Interviewer: What is the target, and where is the site?

Designer: It is an ATP-binding protein from Acinetobacter, possibly a single domain of it. The site comprises a short loop and neighboring helices. All structures and outcomes here come from computation, not measurement.

Interviewer: The target sequence is: MIKKTLATVMMISALGFSSMTFAATLQQNMQALGKNYKAFNQTNNAAEANKALDNMRAAATDAKKVKLKGRGDASAPTSTQLYDQLIAQIDKTQALVKGGHLDHAKMEGKKIAEIRDQGHKIYQ

The starting binder, a nanobody, is: QVQLVESGGGLVQPGGSLRLSCAASGFTFSDSFMTWVRQAPGKGPEWIAVIYYSLVYHRTDSTKGRFTISRDNAKNTLYLQMTSLKPEDTALYYCAKLVFRGGKFSIDYRGPGTQVTVSS

The predicted pose of the binder on its target:
């Protein structure tokens, strides 16, 4: 009985769970972006900084798929334009990390928060 | 070392209730996306709900309103409160820690599961 039970659990867990994924919602993408922004600013390790920026880029790219309605201000950037600015800023910041300029990258990375805050003002 | 250990499963009659617990260790529990997944006999695994801090994302319509995911960060414990249980809720229930990559969540670590059987 115990051997049969263990074999069944092992077969189910080995294949079905390792391929199991689901797409993040917009809110989950924004939470993942915030979590990784914090991790980026707290680390002094270039590899950890790169991983955080990779995760931020993935979150922004996925969040961009949901077009948001503005508050009627035609002069404000669209949500797509804001996410493109955010991704471009993440890429600039990551280039500095990869170039060995982590302190400069942290200064440049503050612009990531500025773009996020602009988006909050427009689309909240 | 990451550990996740589920408990609280068992045999229950239709209409009954159970509370599952998952004791977590070896990672920063309070800052982690956590989930319950179930697998019924002969079926693929099914996401129930995801929790991050106090924010809940229910994933399965058939359990929405009957199952409630919650967490106690002081105790490093994840919960699943199940009510109005039905025979189709019979499954092995797994606690899992998620990892986020490429706009998707996947299972980083999971426990061995706890069996829930809903039967007369």
């Amino acid at each position: 009985m115990i051997k049969k039970t263990l074999a069944t659990v092992m077969m189910i867990s080995a294949l079905g769970f390792s391929s199991m994924t689901f797409a993040a919602t917009l809110q989950q993408n924004m939470q993942a972006l915030g979590k990784n922004y914090k991790a980026f600013n707290q680390t002094n390790n270039a590899a950890e900084a790169n991983k955080a920026l990779d995760n931020m880029r993935a979150a922004a790219t996925d969040a961009k798929k949901v077009k948001l309605k503005g508050r009627g201000d035609a002069s404000a950037p669209t949500s797509t334009q804001l996410y493109d600015q955010l991704i471009a800023q993440i890429d600039k910041t990551q280039a500095l990390v990869k170039g060995g300029h982590l302190d400069h990258a942290k200064m440049e990375g503050k612009k990531i928060a500025e773009i996020r805050d602009q988006g909050h003002k427009i689309y909240q | 070392q990451v550990q996740l250990v589920e408990s609280g499963g068992g045999l229950v009659q239709p209409g009954g209730s159970l509370r599952l617990s998952c004791a977590a260790s070896g990672f920063t529990f309070s800052d982690s996306f956590m989930t319950w997944v179930r697998q019924a006999p002969g079926k693929g695994p099914e996401w129930i709900a995801v929790i991050y801090y106090s924010l809940v994302y229910h994933r399965t319509d058939s359990t929405k309103g009957r199952f409630t995911i919650s967490r106690d960060n002081a105790k490093n414990t994840l919960y699943l409160q199940m009510t109005s249980l039905k025979p189709e809720d019979t499954a092995l229930y797994y606690c899992a820690k998620l990892v986020f990559r490429g706009g998707k969540f996947s299972i980083d670590y999971r426990g061995p599961g706890t069996q829930v059987t809903v039967s007369s």

How do they meet?

Designer: Numbering sequentially along each chain, the binder's framework covers target Phe17 and Met20. Its CDR2 loop faces target Gln27, Gln28 and Gln31, while CDR3 runs past target Phe22 and Ala24 toward Ala59. Each trial modifies the best design so far, the parent.

Interviewer: If you tried glycine 103 to lysine in the binder, what would you anticipate?

Designer: A large decline in predicted binding. Gly103 makes a backbone hydrogen bond with target Ala24, and with lysine there is no reliable pose. A long side chain may not fit here.

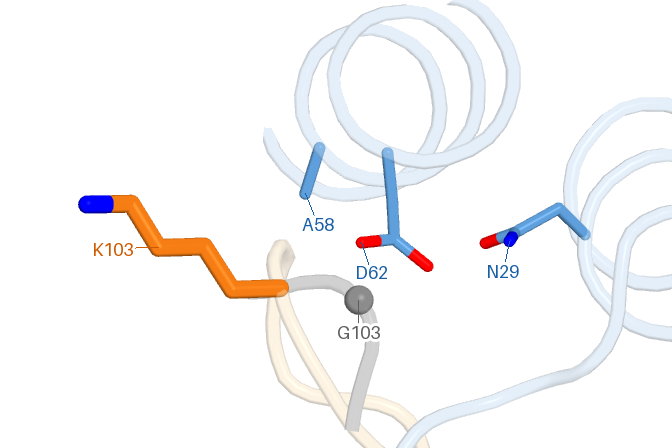
Glycine 103 to lysine, with the old residue gray, the new orange, and target Asn29, Ala58 and Asp62 blue. The close-ups each come from a single predicted structure, whose polar contacts are dashed; the text counts only contacts that most of the models share.

Interviewer: Would aspartate 31 to glutamate, with glycine 103 to isoleucine, compromise the hold?

Designer: Yes, severely, the prediction says. Asp31 forms a salt bridge with target Lys35, but this variant cannot be placed confidently. Glutamate keeps the charge, so I suspect position 103, without proof.

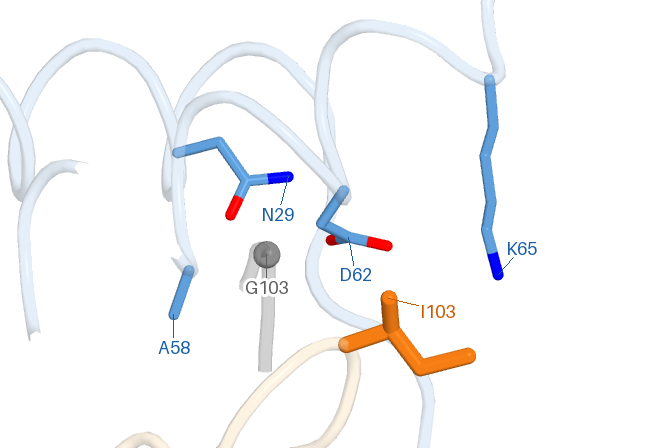
Glycine 103 to isoleucine, beside target Asn29, Ala58, Asp62 and Lys65.

Interviewer: How does tyrosine 53 to glutamine, with phenylalanine 100 to tryptophan, compare with the parent?

Designer: It outperforms the parent in predicted affinity, and both substitutions carry forward. Position 53 has no steady contact either way. Phe100 rests on target Ala24, Ala32 and Ala59; tryptophan keeps the latter two, reaches Asn55 and Ala58, and hydrogen bonds to Asn29. Binder Arg101 also ceases to lie near the like-charged target Lys51. A ring with a hydrogen-bond donor plausibly helps, though its effect isn't isolated.

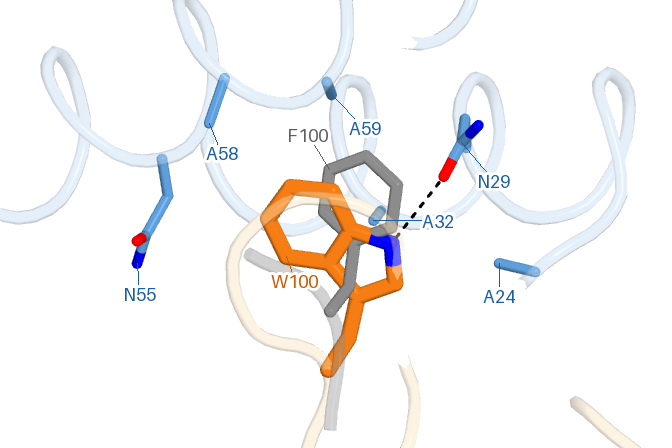
Phenylalanine 100 to tryptophan, among target Asn29, Ala32, Asn55, Ala58 and Ala59.

Interviewer: Do tyrosine 57 to serine, tryptophan 100 to valine and serine 106 to tyrosine cost us anything?

Designer: Yes, much of the predicted binding, and no dependable pose remains. Tyr57 lies against target Gln28, and Ser106 grazes target Met20 and Thr21. Valine probably cannot fill Trp100's place, but any of the three could contribute.

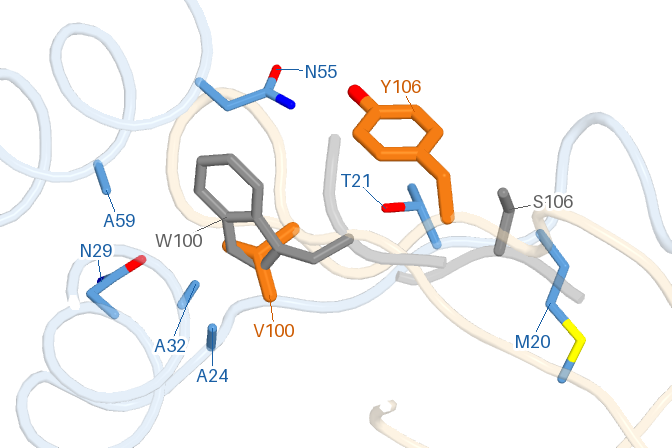
Tryptophan 100 to valine and serine 106 to tyrosine, with target Met20, Thr21, Asn29 and Ala32.

Interviewer: Evaluate tyrosine 52 to isoleucine: better, worse or equivalent?

Designer: Far worse, as modelled. Tyr52 leans on target Gln31, whereas the variant's placement is uncertain. A branched aliphatic side chain seems a poor replacement for that flat ring.

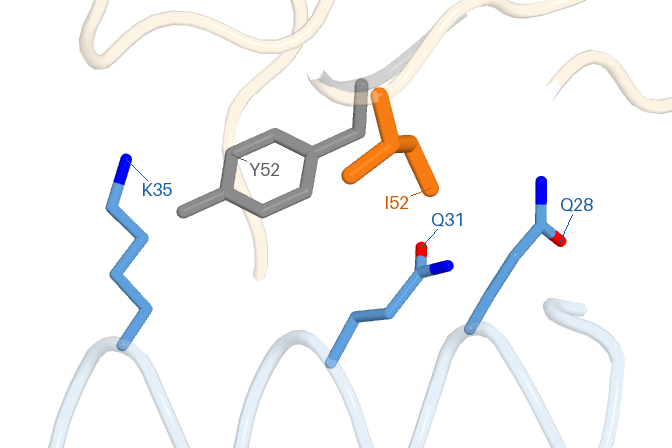
Tyrosine 52 to isoleucine, near target Gln28, Gln31 and Lys35.

Interviewer: What would you anticipate from arginine 101 to serine?

Designer: An improvement in predicted binding, so serine stays. Neither residue touches the target steadily, and the contacts don't explain the gain.

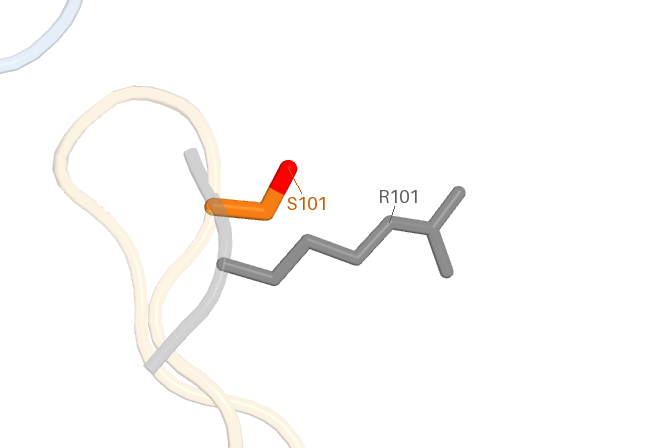
Arginine 101 to serine, with no target residue close enough to draw.

Interviewer: Would tyrosine 57 to glycine, with serine 106 to tyrosine, loosen the hold?

Designer: Unlikely; the predicted hold is about the same, and the parent stays. Tyr57's packing on target Thr25 and Gln28 shrinks to a glancing touch on Gln28, while Tyr106 settles against target Thr21. Binder Phe105 also gains a backbone hydrogen bond to that threonine. Losses and gains may cancel.

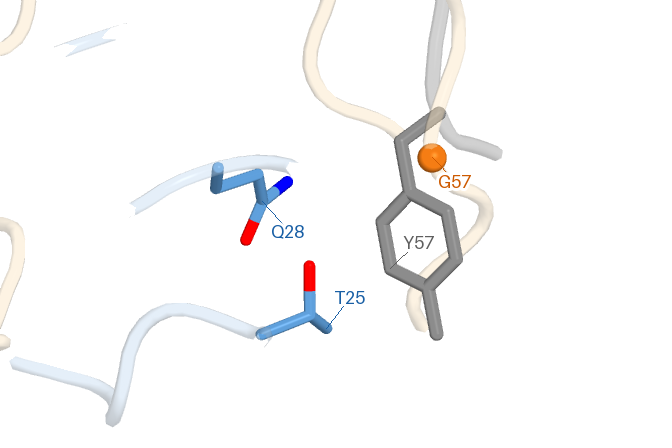
Tyrosine 57 to glycine, beside target Thr25 and Gln28.

Interviewer: How does glycine 103 to aspartate, with phenylalanine 105 to isoleucine, compare?

Designer: It falls far short in predicted affinity, with no trustworthy pose. In the parent, Gly103's backbone bonds to target Ala24 and Asp62, and Phe105 nestles against target Phe22, Ala24 and Gln28. Aspartate might repel Asp62, and isoleucine might leave a gap.

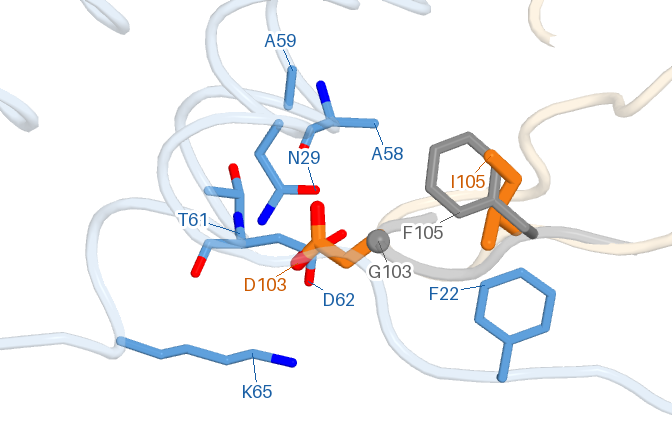
Phenylalanine 105 to isoleucine and glycine 103 to aspartate, with target Phe22, Asn29 and Asp62.

Interviewer: Is there a cost to tyrosine 52 to alanine, tyrosine 57 to asparagine and lysine 104 to valine?

Designer: Yes, a heavy loss of computed binding. The tyrosines cover target Thr25, Gln28, Gln31 and Lys35, and Lys104 meets target Thr21. The variant has no convincing placement. Losing Tyr52 is a suspect, since replacing it alone also hurts.

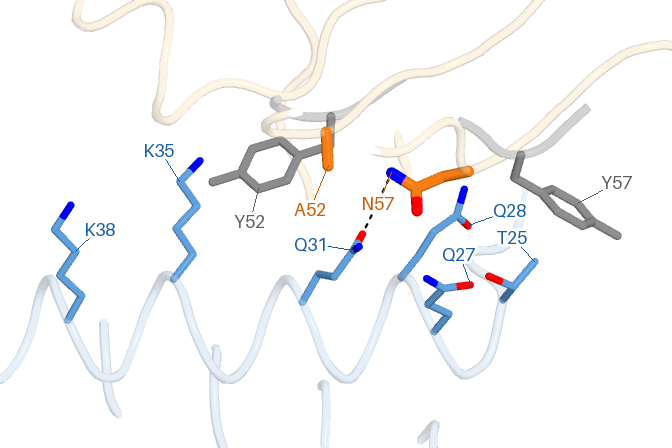
Tyrosine 57 to asparagine and tyrosine 52 to alanine, facing target Thr25, Gln28, Gln31 and Lys35.

Interviewer: Evaluate leucine 55 to asparagine, tyrosine 57 to aspartate and tryptophan 100 to phenylalanine.

Designer: A better predicted binder, and the new parent. Binder position 55 trades packing on target Gln31 for a hydrogen bond to Gln27. Asp57 gives up target Thr25 but adds a hydrogen bond to Gln28. Phe100 loses the bond to target Asn29 while staying against Ala32 and Ala59. Polar partners for the glutamine amides may outweigh that loss.

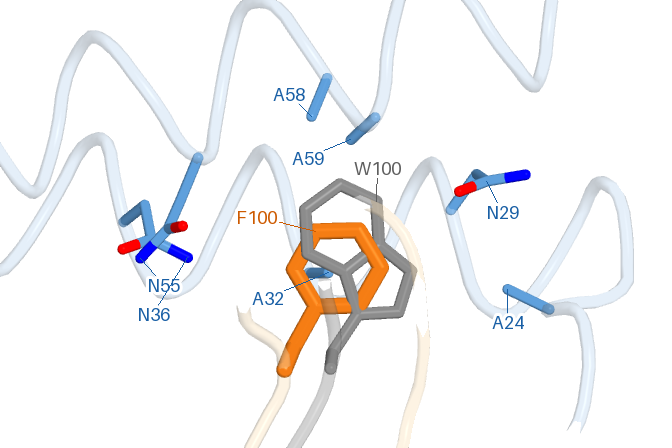
Tryptophan 100 to phenylalanine, among target Asn29, Ala32, Asn55 and Ala59.

Interviewer: What would you expect from binder asparagine 55 to threonine, with phenylalanine 105 to tryptophan?

Designer: A steep decline in modelled binding. Threonine shifts the hydrogen bond from target Gln27 to Gln31. Trp105 extends to target Ala32 but loses the backbone bond with Phe22, and binder Phe33 loses its contact with Ala32. The larger ring may displace the loop.

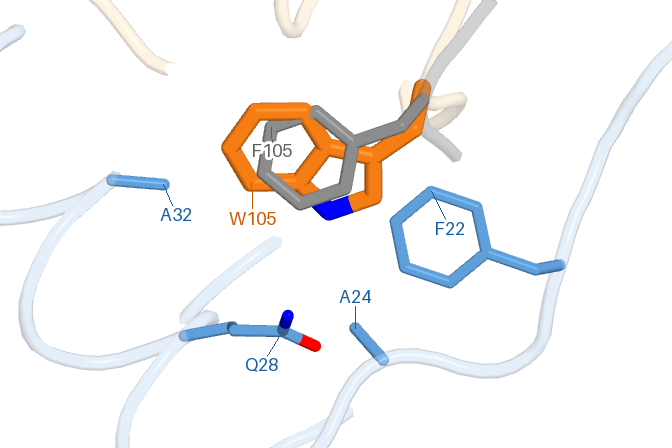
Phenylalanine 105 to tryptophan, with target Phe22, Ala24, Gln28 and Ala32.

Interviewer: Would tyrosine 52 to asparagine, glycine 103 to valine and phenylalanine 105 to valine compromise the hold?

Designer: Yes, the predicted hold is far weaker, and the pose is unresolved. The rings contacting target Gln31 and Phe22 are gone, and a branched residue replaces a glycine that just brushes target Ala58. Their effects cannot be separated.

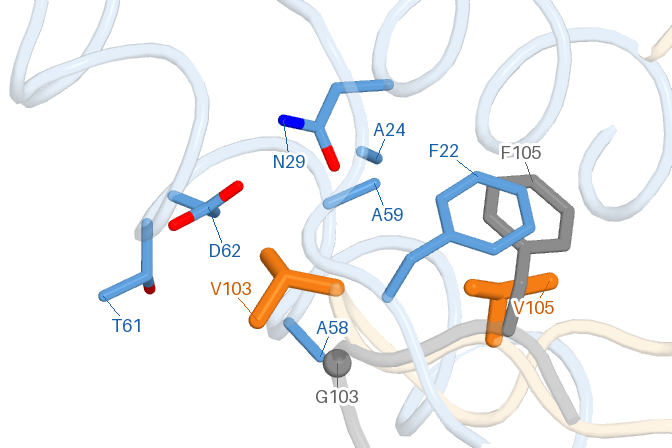
Phenylalanine 105 to valine and glycine 103 to valine, near target Phe22, Ala24, Ala58 and Asp62.

Interviewer: How does phenylalanine 100 to tyrosine, with glycine 103 to proline, compare?

Designer: It beats the parent in predicted affinity, and both are kept. Tyr100 retains the ring's packing and adds hydrogen bonds to target Asn29 and the Ala59 backbone, while its own backbone and Gly102's bond to target Asn55. Pro103 restores the backbone bond to target Ala24 and rests against Asp62. Compact, rigid proline may support a loop shape that the other replacements disturb, though the trial cannot divide the credit.

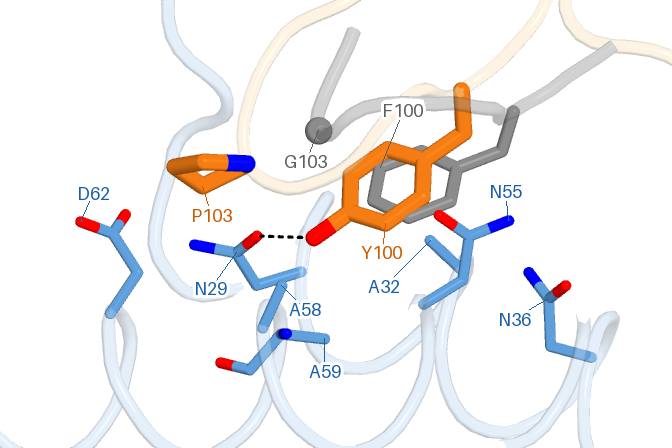
Phenylalanine 100 to tyrosine and glycine 103 to proline, with target Asn29, Asn55, Ala59 and Asp62.

Interviewer: Do binder tyrosine 52 to histidine, asparagine 55 to phenylalanine and arginine 59 to tryptophan cost anything?

Designer: Yes, predicted binding drops. His52 still meets target Gln31, and Trp59 still meets target Phe22. But Phe55 abandons the hydrogen bond to target Gln27 to lie on Gln31, and Asp57 stops packing against target Gln28. A poorer polar match may be responsible.

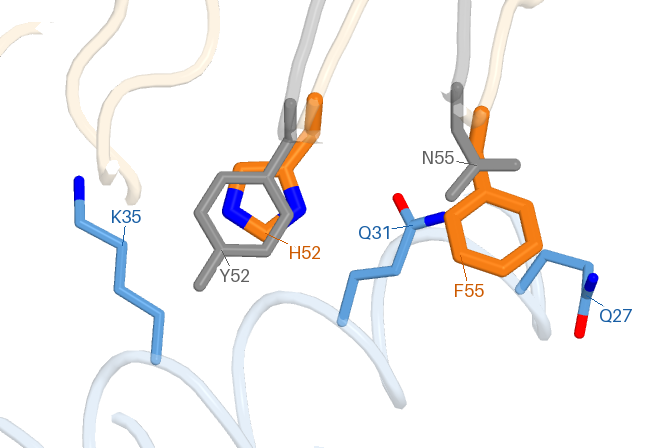
Asparagine 55 to phenylalanine and tyrosine 52 to histidine, facing target Gln27, Gln31 and Lys35.

Interviewer: Binder asparagine 55 to threonine, with tyrosine 100 to histidine: better, worse or equivalent?

Designer: Worse, by prediction. Threonine again bonds to target Gln31 instead of Gln27. His100 keeps the bond to target Asn29, but the loop's hydrogen bonds to target Asn55 and Ala59 disappear. Either substitution could matter.

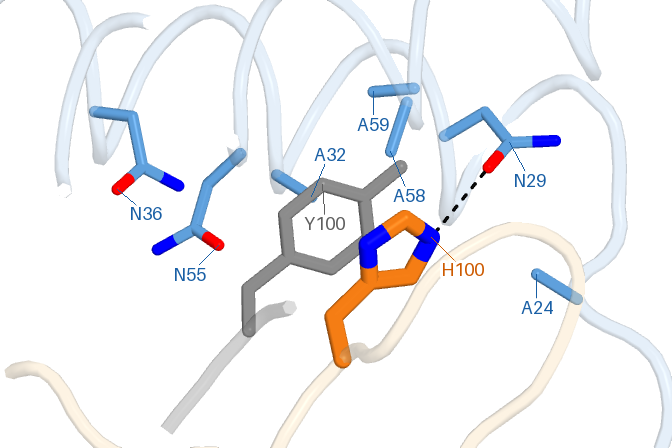
Tyrosine 100 to histidine, among target Asn29, Ala32, Asn55, Ala58 and Ala59.

Interviewer: What would you anticipate from aspartate 31 to tryptophan, proline 103 to phenylalanine and lysine 104 to valine?

Designer: A large decline in expected binding. The parent's residues engage target Lys35, Ala24 and Phe22, respectively, and the variant has no reliable arrangement to inspect. Bulk at 103 is one plausible cause.

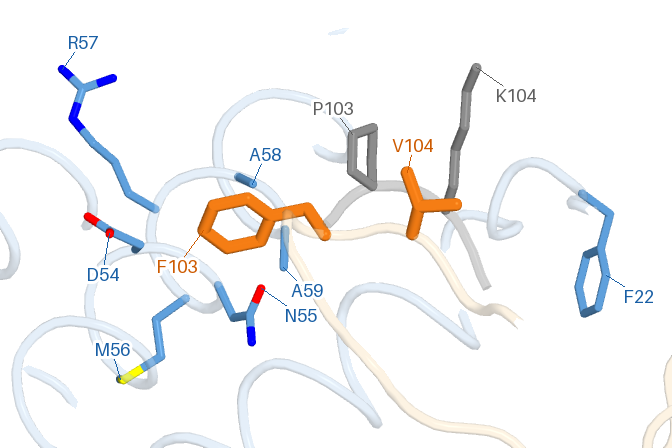
Proline 103 to phenylalanine and lysine 104 to valine, near target Phe22, Asn55, Ala58 and Ala59.

Interviewer: Which design is best overall?

Designer: The one carrying Gln53, Asn55, Asp57, Tyr100, Ser101 and Pro103. Its interface is confidently modelled, and its predicted binding is far better than the start's.

Its sequence is: QVQLVESGGGLVQPGGSLRLSCAASGFTFSDSFMTWVRQAPGKGPEWIAVIYQSNVDHRTDSTKGRFTISRDNAKNTLYLQMTSLKPEDTALYYCAKLVYSGPKFSIDYRGPGTQVTVSS

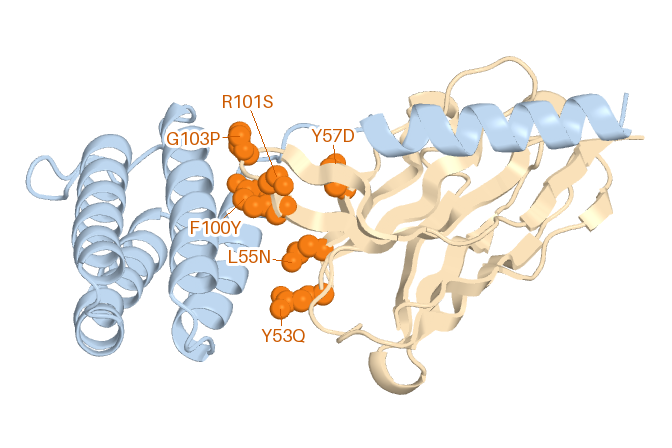
The final complex, target pale blue and binder pale orange, with side chains that differ from the start as orange spheres.

Interviewer: What does this target want from a binder?

Designer: The predictions favor a hydrophobic base with polar partners around it. Binder Val37, Pro45, Trp47 and Tyr94, never varied, cover target Phe17, Met20 and Phe22. In CDR3, they favor a hydroxyl-bearing ring at 100, packing on target alanines and bonding to Asn29, together with proline at 103 and phenylalanine at 105. In CDR2, they favor Tyr52 against target Gln31, with short polar residues at 55 and 57 for target Gln27 and Gln28.

They disfavor isoleucine at 52 and lysine at 103. On the less direct evidence of combined substitutions, they also disfavor the other replacements tried at 103, apart from proline, and either aliphatic residues or a larger ring at 105.